The antibody Fv covers a mostly helical surface of a phage tail assembly protein, where a hydrophobic patch lies among charged side chains and adjoining loops.

Target sequence: MAQVYKLKKPITFEGKEVSELTLDFESLTGQDLITAERQYVRSVPGNEMANLKELMKEMQVYIAALAAKCPPELILSLGLKDAAEVTRLVQVFILGDE

Starting antibody: VH: EVKLLESGPGLVQPSQTLSLTCTVSGFAFKFYEFSWVRQPPGKGLEWIAAINRNDYTSYNSALKSRLSINRDTSKSQVFLKMNSLQTEDTAIYFCTRDATFYGPDYWGPGTMVTVSS VL: DIQMTQSPPSLSASLGDKVTITCQASQDIDKFLAWYQQKPGKAPRQLIRYASELDLGTPSRFSGSGSGRDFSFSISNVASEDIASYYCLQDYSLDTFGAGTKLEIK

Co-folded model of the target and the binder:
């Protein structure tokens, strides 16, 4: 079931107003995890050595983008409180029991 | 509106250094990767260099020894230098914005560079 | 480096035809493949990304499929505005374009 997160600070992204994200974590599969990890590893030399990559904020940005069906650059453009909440929702989904 | 615009010298002589500038607007420059892609007249597309949002660079292996890509976030500009030009470097040079997962999604109109005596 | 073998190099079609272009990667590239249209004298335009996802402005008669090493691009109901060269691009490692396919309408 998709989760709607309303932005505390709406943004304009590529000429369109964004006021919410629809985060469909349940639709993601193990392939999406591999896709996100590959991008995380490519972004900075040394990231391939990180333990527990799913706890790293950059990794969580890629997973959030996949869940929202948007470019990661949109997630990076969010205000700090919204970016922190969106990445926290990823962490809760991956590691939480609920 | 996403825009990319290349500028360069047009005509250069063999052995000289090419300097190209891509000026962009309409999006958050600092979060994107950028590439240069060239196309010799009547031929296909050839990717030549990229710089990611963390300033890490990558280059076409056949051209790597002659290439340097840089950017200036404060000016929203991406730069390409190519040393030791040869006539085979004659091409249209395109600047591209590369979106994560998607590759080059926006292209400039290109700038023609002719390497001739 | 990853090589992309694109075929055919040229293609002639009648209006309304369905055409198919293929790209084969020299190694597994997952779904990191995009398709571009380049009309004469213009910059390339991305039509398809992530192997099969249409860019927002891409007409639904365009389609892409494949993963791993073998990828297809199809145009159903070919129209005169589809006269262009088409390229695949792998975005898995150090971007590589296919050699291109020139589409003509007879």
């Amino acid at each position: 079931m998709a989760q709607v997160y309303k932005l505390k600070k709406p943004i304009t992204f590529e000429g369109k107003e964004v006021s919410e994200l629809t985060l469909d974590f349940e639709s993601l599969t193990g392939q999406d995890l591999i896709t996100a990890e590959r991008q995380y590893v490519r972004s900075v030399p040394g990231n391939e050595m990180a333990n527990l990559k799913e706890l790293m904020k950059e990794m969580q940005v890629y997973i959030a983008a996949l869940a929202a069906k948007c470019p990661p650059e949109l997630i990076l453009s969010l205000g700090l409180k919204d970016a922190a909440e969106v990445t926290r929702l990823v962490q809760v989904f991956i590691l939480g029991d609920e | 509106e996403v825009k990319l615009l290349e500028s360069g010298p047009g005509l250069v002589q063999p052995s000289q250094t090419l300097s190209l500038t891509c000026t962009v607007s309409g999006f958050a420059f600092k979060f994107y990767e950028f590439s240069w892609v060239r196309q010799p007249p009547g031929k296909g597309l050839e990717w030549i260099a990229a710089i990611n949002r963390n300033d890490y660079t990558s280059y076409n292996s056949a051209l790597k020894s002659r290439l340097s890509i840089n950017r200036d976030t404060s000016k929203s500009q991406v730069f390409l230098k190519m040393n030791s030009l040869q006539t085979e470097d004659t091409a249209i040079y395109f600047c591209t914005r590369d979106a994560t997962f998607y590759g080059p999604d926006y292209w400039g109109p290109g700038t023609m560079v002719t390497v001739s005596s | 480096d990853i090589q992309m073998t694109q075929s055919p190099p040229s293609l002639s079609a009648s209006l309304g035809d369905k055409v198919t272009i293929t790209c084969q990667a020299s190694q597994d590239i997952d779904k990191f493949l995009a398709w571009y249209q380049q009309k004469p004298g213009k910059a390339p335009r991305q039509l398809i990304r992530y192997a099969s996802e249409l860019d927002l402005g891409t007409p639904s008669r365009f389609s892409g499929s494949g993963s791993g090493r073998d990828f297809s691009f199809s145009i159903s109901n070919v129209a005169s505005e589809d006269i262009a060269s088409y390229y695949c691009l792998q975005d898995y490692s150090l971007d590589t374009f296919g050699a291109g396919t020139k589409l003509e309408i007879k």

All structures here are computed, and every verdict on binding comes from a prediction about the interface, not a measurement. HC and LC mark the antibody's heavy and light chains, each numbered sequentially, and unmarked residues belong to the target. The parent is the best design so far.

## Design 1

HC arginine 53 to glutamine alters a residue touching Glu58, Tyr62 and Leu76. HC phenylalanine 101 to leucine replaces a ring lying against Thr35, Gln39, Tyr62, Leu66 and Pro72. Computed binding goes down sharply. The glutamine loses the Glu58 salt bridge and the leucine misses Thr35 and Tyr62, so both charge and packing may matter.

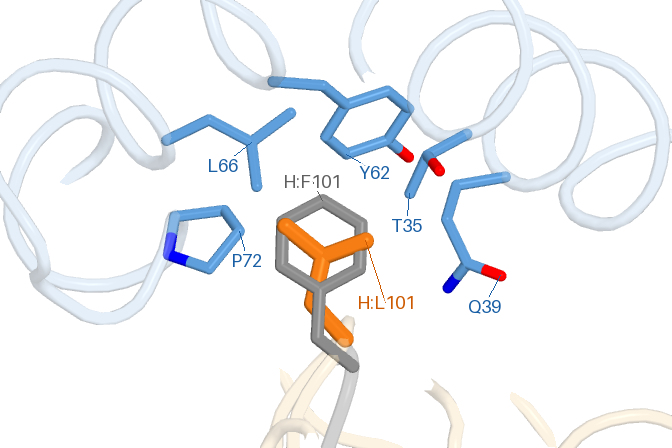
HC phenylalanine 101 to leucine near Tyr62 and Leu66, with the old side chain gray, the new orange and the target blue. The close-ups each come from a single predicted structure, whose polar contacts are dashed; a bond that most other predictions lack is treated as absent in the text.

## Design 2

The replacements are HC phenylalanine 31 to tyrosine, HC tyrosine 32 to lysine, HC tyrosine 56 to serine and LC phenylalanine 32 to asparagine. Their partners include Leu76, Glu14, Pro45 and Thr35, respectively. The set is predicted to destabilize the complex greatly. No reliable pose emerges, perhaps because three contacting rings disappear.

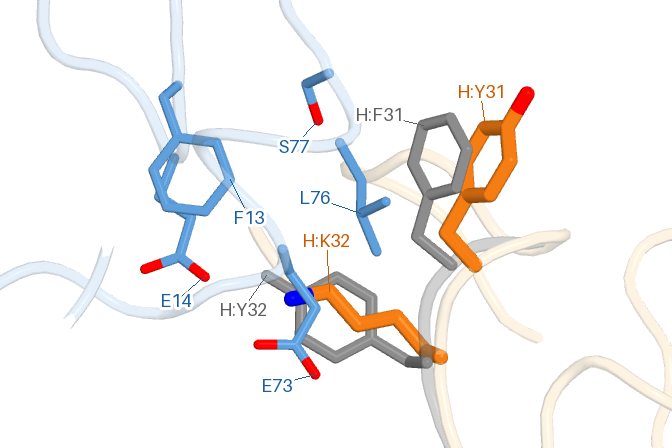
HC tyrosine 32 to lysine and HC phenylalanine 31 to tyrosine, overlaid on the parent's pose near Glu14 and Glu73.

## Design 3

HC tyrosine 32 to leucine, HC arginine 53 to lysine, HC tyrosine 56 to histidine and LC tyrosine 92 to aspartate change partners of Glu14, Glu58, Pro45 and Arg38, respectively. The result is computed to be unfavorable. The lysine retains Glu58, the histidine retains its packing, and the aspartate pairs with Arg38 and Arg42. Lost hydrogen bonds, including those to Glu14 and Tyr62, may outweigh the new salt bridges.

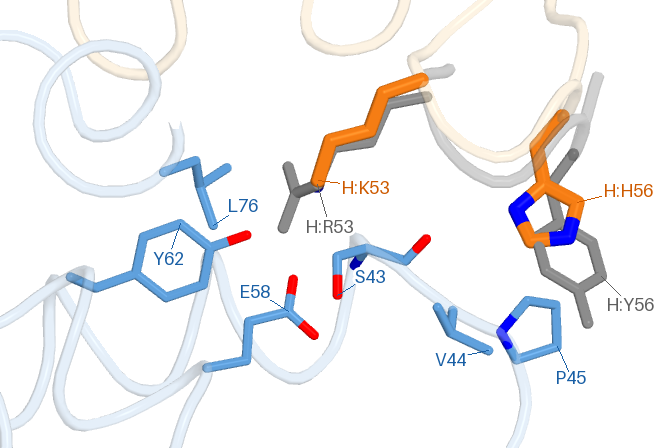
HC arginine 53 to lysine and HC tyrosine 56 to histidine near Glu58 and Pro45.

## Design 4

HC phenylalanine 31 to tyrosine modifies a ring against Glu73, Leu76 and Ser77. HC threonine 100 to isoleucine replaces a residue hydrogen-bonded to Glu73 and touching Gln39, Tyr62 and Pro72. Computed binding goes up, making this the parent. The isoleucine keeps that packing, which may suit a nonpolar side chain, and adds a backbone hydrogen bond to Gln39. The tyrosine loses Glu73, while HC Glu33 and LC Asp91 gain salt bridges to Arg42.

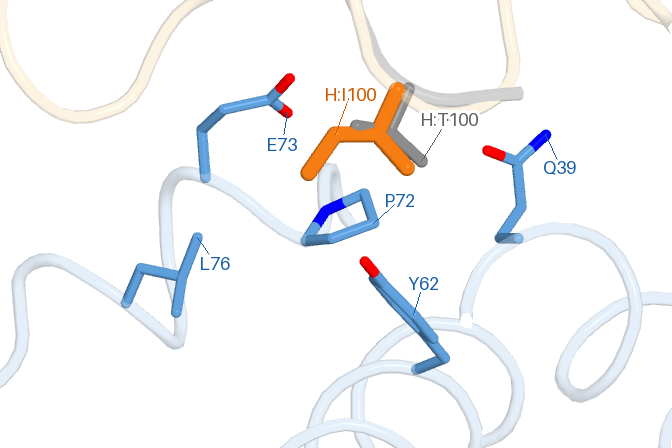
HC threonine 100 to isoleucine near Gln39, Tyr62 and Pro72.

## Design 5

LC phenylalanine 32 to methionine and LC tyrosine 50 to isoleucine remove two rings touching Thr35. Predicted binding holds about level, and the parent stays. The methionine rests against Arg38 and the isoleucine makes no lasting contact, suggesting some tolerance here.

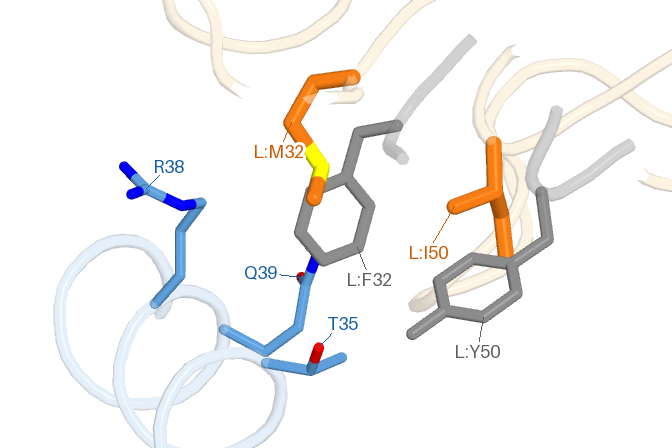
LC phenylalanine 32 to methionine and LC tyrosine 50 to isoleucine near Thr35 and Arg38.

## Design 6

HC tyrosine 31 to phenylalanine, beside Leu76, joins HC asparagine 54 to histidine, beside Ser43 and Val44. LC aspartate 91 to histidine replaces a partner of Arg42, and LC serine 93 to aspartate changes an unengaged position. Together they are predicted to stabilize the complex, and all carry forward. HC His54 hydrogen-bonds to Glu58 and LC Asp93 pairs with Arg38, plausibly outweighing the lost bonds to Arg42.

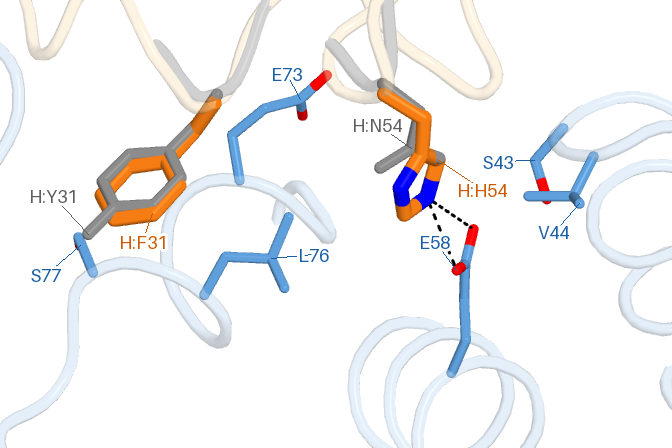
HC tyrosine 31 to phenylalanine and HC asparagine 54 to histidine near Leu76 and Glu58.

## Design 7

HC histidine 54 to asparagine and HC arginine 97 to leucine replace partners of Glu58 and Glu14. LC aspartate 30 to asparagine and LC tyrosine 50 to threonine alter residues hydrogen-bonded to Thr35. Computed binding goes down steeply. The pose is uncertain, though leucine cannot preserve the Glu14 salt bridge, which may contribute.

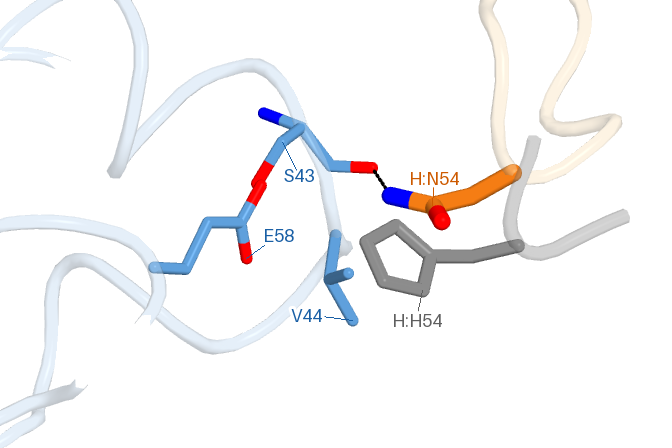
HC histidine 54 to asparagine near Ser43, Val44 and Glu58.

## Design 8

HC isoleucine 100 to tyrosine and HC phenylalanine 101 to methionine change residues covering Tyr62 and Pro72. HC arginine 97 to serine replaces Glu14's partner, and LC histidine 91 to tryptophan enlarges a residue grazing Arg42. This is computed to be strongly unfavorable. The methionine keeps most contacts and the tryptophan reaches Gln39, but the tyrosine hardly engages and the Glu14 salt bridge vanishes, both plausible costs.

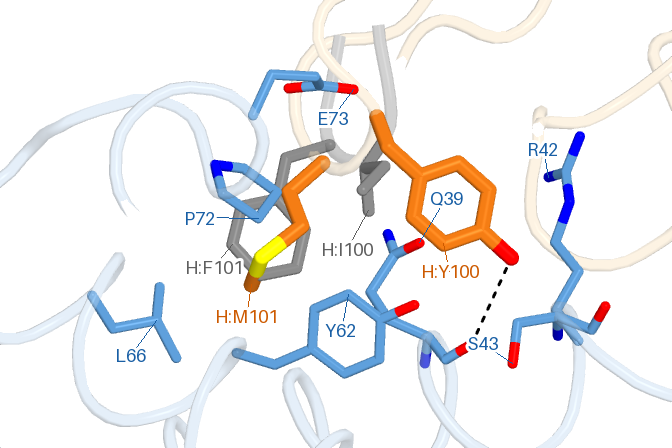
HC isoleucine 100 to tyrosine and HC phenylalanine 101 to methionine near Tyr62 and Pro72.

## Design 9

HC glutamate 33 to aspartate, HC tyrosine 56 to tryptophan and HC phenylalanine 101 to tyrosine alter partners of Arg42, Pro45 and Tyr62, respectively. They are predicted to destabilize the complex. The tryptophan packs as before, but the aspartate seems too short to reach Arg42. The tyrosine trades packing against Tyr62 for a hydrogen bond to its backbone.

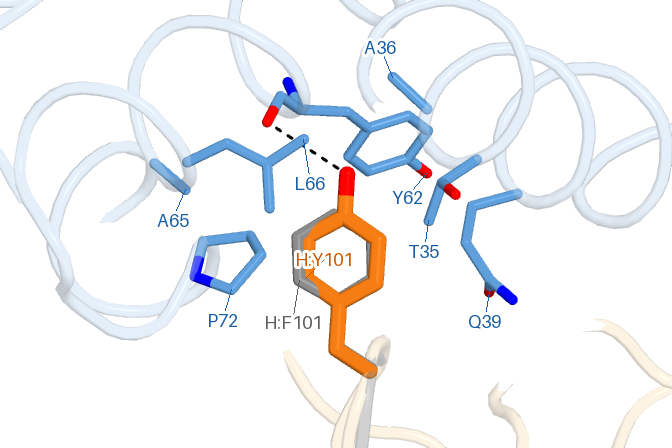
HC phenylalanine 101 to tyrosine near Tyr62 and Leu66.

## Design 10

HC alanine 28 to serine and HC serine 58 to tyrosine change residues with no regular target contact. Computed binding is essentially unchanged, and neither is kept. The tyrosine hydrogen-bonds to Arg42's backbone, perhaps offset by losing the bonds from LC Asp95 to Arg42 and HC Ile100 to Gln39.

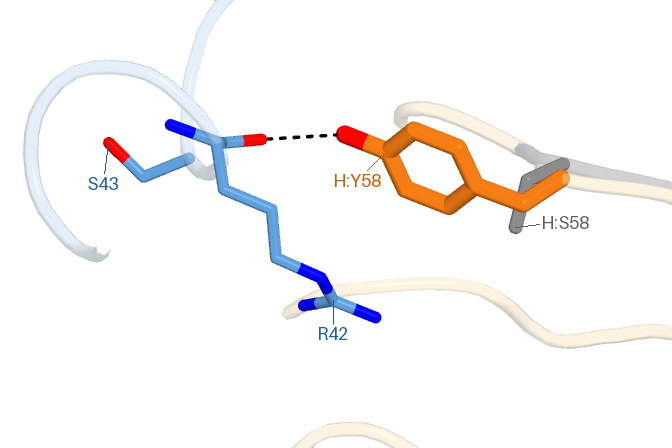
HC serine 58 to tyrosine near Arg42 and Ser43.

## Design 11

HC glutamate 33 to tyrosine replaces a partner of Arg42, and HC aspartate 98 to tyrosine a residue brushing Glu73. HC isoleucine 100 to leucine and LC phenylalanine 32 to leucine alter two neighbors of Gln39. The combination is computed to be highly unfavorable. Arg42 loses two salt bridges and LC Leu32 makes scant contact, which new hydrogen bonds from HC Tyr102 apparently cannot offset.

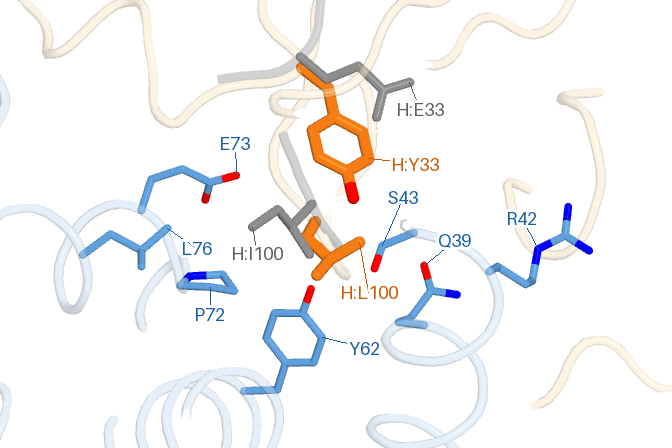
HC isoleucine 100 to leucine and HC glutamate 33 to tyrosine near Gln39 and Arg42.

## Design 12

HC arginine 97 to phenylalanine, LC aspartate 93 to leucine and LC aspartate 95 to glycine replace charges paired with Glu14, Arg38 and Arg42, respectively. Computed binding goes far down. No dependable pose results, plausibly because none of the new residues can form a salt bridge.

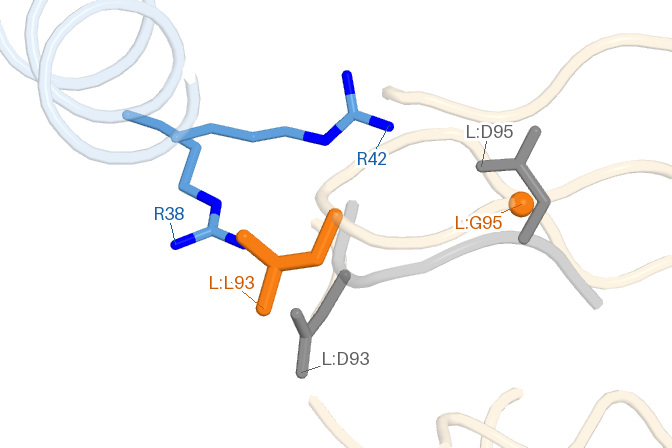
LC aspartate 93 to leucine and LC aspartate 95 to glycine, overlaid on the parent's pose near Arg38 and Arg42.

## Design 13

HC tyrosine 56 to phenylalanine, against Pro45, accompanies HC alanine 99 to glutamate, at the edge of Glu73. LC aspartate 30 to glutamate and LC phenylalanine 32 to leucine change partners of Thr35. These are predicted to destabilize the complex severely. HC Glu99 sits near Glu14 and Glu73, suggesting repulsion, while LC Leu32 packs sparsely and HC Glu33 loses Arg42.

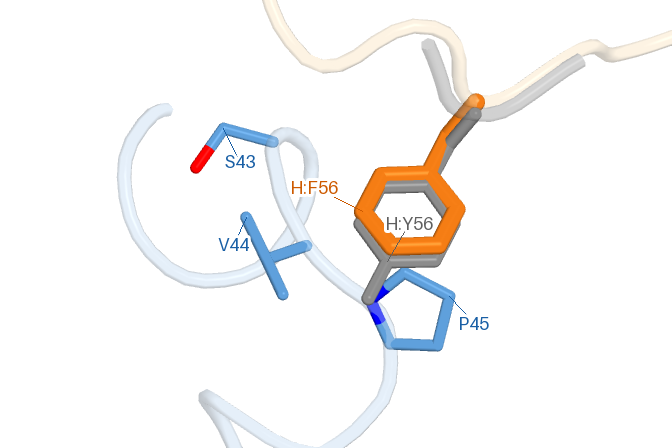
HC tyrosine 56 to phenylalanine near Val44 and Pro45.

## Design 14

HC serine 58 to tyrosine comes with LC aspartate 55 to alanine, both at unengaged positions. Predicted binding stays about the same, so the parent remains. As in design 10, a hydrogen bond to Arg42's backbone appears to balance losses at Arg42 and Gln39.

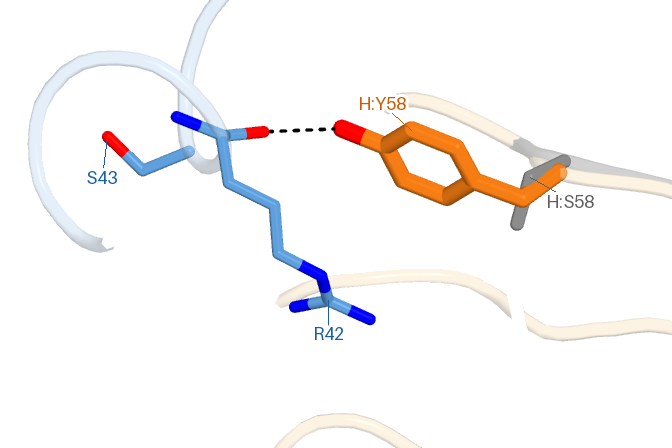
HC serine 58 to tyrosine beside Arg42 and Ser43.

## Design 15

HC phenylalanine 31 to tyrosine, against Leu76 and Ser77, joins HC arginine 97 to isoleucine, opposite Glu14. The pair is computed to be very unfavorable, with no trustworthy pose. Since design 4 accommodates HC Tyr31, losing the arginine is the likelier cause.

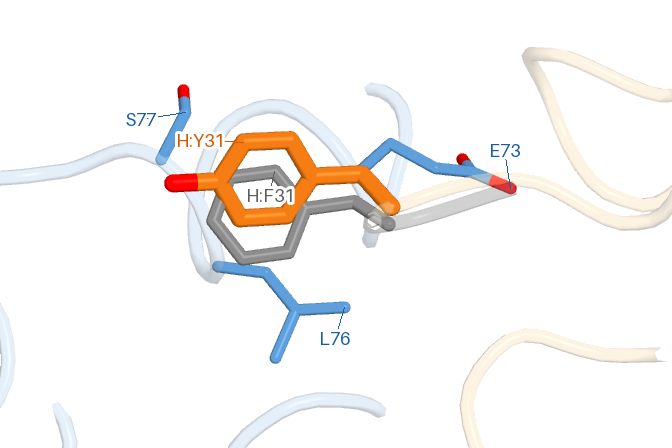
HC phenylalanine 31 to tyrosine, overlaid on the parent's pose near Leu76 and Ser77.

## Design 16

HC isoleucine 100 to glycine removes a side chain touching Gln39, Tyr62, Pro72 and Glu73. HC serine 58 to tyrosine and LC leucine 33 to phenylalanine change unengaged residues. Computed binding goes up, and this becomes the parent.

The glycine keeps the backbone hydrogen bond to Glu73, and the tyrosine bonds to Arg42's backbone. HC Phe101 gains Ala36 and a backbone bond to Gln39, while HC Tyr102 meets Pro71. Glycine may let the loop settle closer, although LC Phe33, still without target contact, could help indirectly.

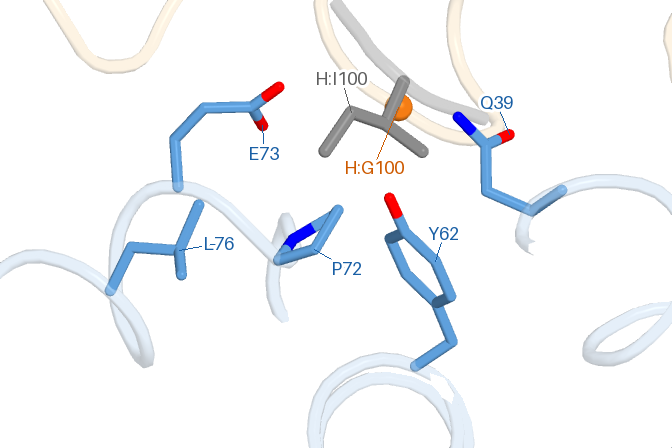
HC isoleucine 100 to glycine near Gln39, Tyr62 and Glu73.

## Design 17

HC phenylalanine 31 to tyrosine, HC tyrosine 58 to serine and HC glycine 100 to threonine alter partners of Leu76, Arg42 and Glu73, respectively. They are predicted to destabilize the complex markedly. The threonine adds packing, but HC Phe101 loses its recent gains and Arg42 loses two partners. More contacts at one position may thus come at its neighbors' expense.

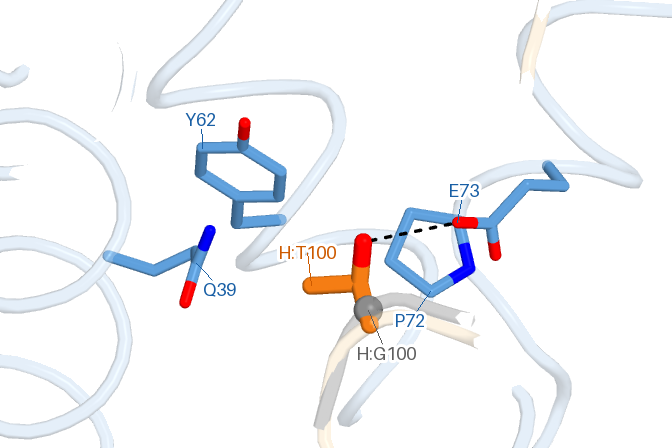
HC glycine 100 to threonine near Gln39, Tyr62 and Glu73.

## Design 18

HC tyrosine 32 to lysine replaces a ring touching Glu14 and Glu73. LC phenylalanine 32 to glutamate and LC tyrosine 50 to glycine replace rings against Thr35. Computed binding goes down substantially. The lysine pairs with Glu14 and Glu73, and the glutamate with Arg42, but these salt bridges apparently cannot make up for the lost aromatic packing.

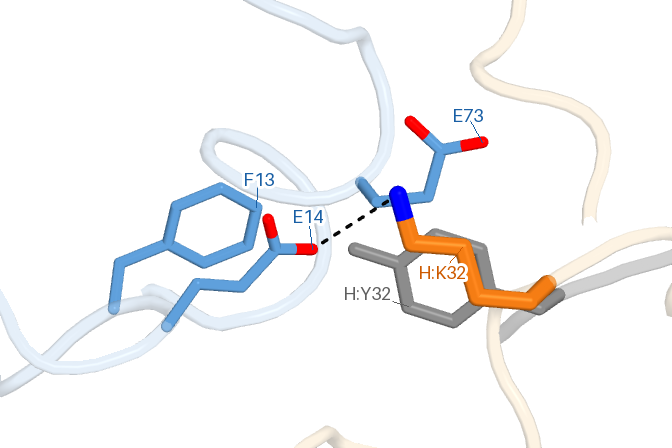
HC tyrosine 32 to lysine near Glu14 and Glu73.

## What the predictions favor

Design 16 is the best overall, with predicted binding far above the start. It carries HC His54, HC Tyr58, HC Gly100, LC Phe33, LC His91 and LC Asp93.

Final antibody: VH: EVKLLESGPGLVQPSQTLSLTCTVSGFAFKFYEFSWVRQPPGKGLEWIAAINRHDYTYYNSALKSRLSINRDTSKSQVFLKMNSLQTEDTAIYFCTRDAGFYGPDYWGPGTMVTVSS VL: DIQMTQSPPSLSASLGDKVTITCQASQDIDKFFAWYQQKPGKAPRQLIRYASELDLGTPSRFSGSGSGRDFSFSISNVASEDIASYYCLQHYDLDTFGAGTKLEIK

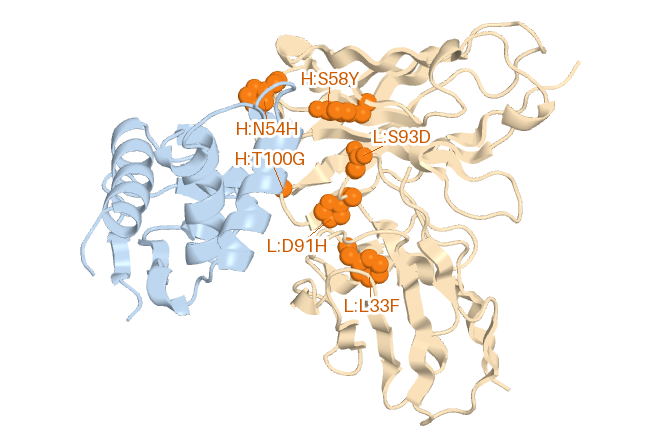
The final complex, with the target pale blue, the antibody pale orange and side chains that differ from the start as orange spheres.

Because the replacements come in groups, individual preferences are inferences. The predictions favor HC Phe101 on the patch around Tyr62, Leu66 and Pro72, beside a small HC Gly100 whose backbone holds Glu73. Rings at HC 31, HC 32 and HC 56 supply surrounding packing, while LC 32 and LC 50 accept some other hydrophobic side chains.

They also favor matched polar partners: HC Arg97 for Glu14, HC Arg53 and HC His54 for Glu58, HC Glu33 for Arg42, and LC Asp93 for Arg38. They disfavor removing HC Arg97, shortening HC Glu33, placing an acid at HC 99, or exchanging several contacting rings for small or charged residues.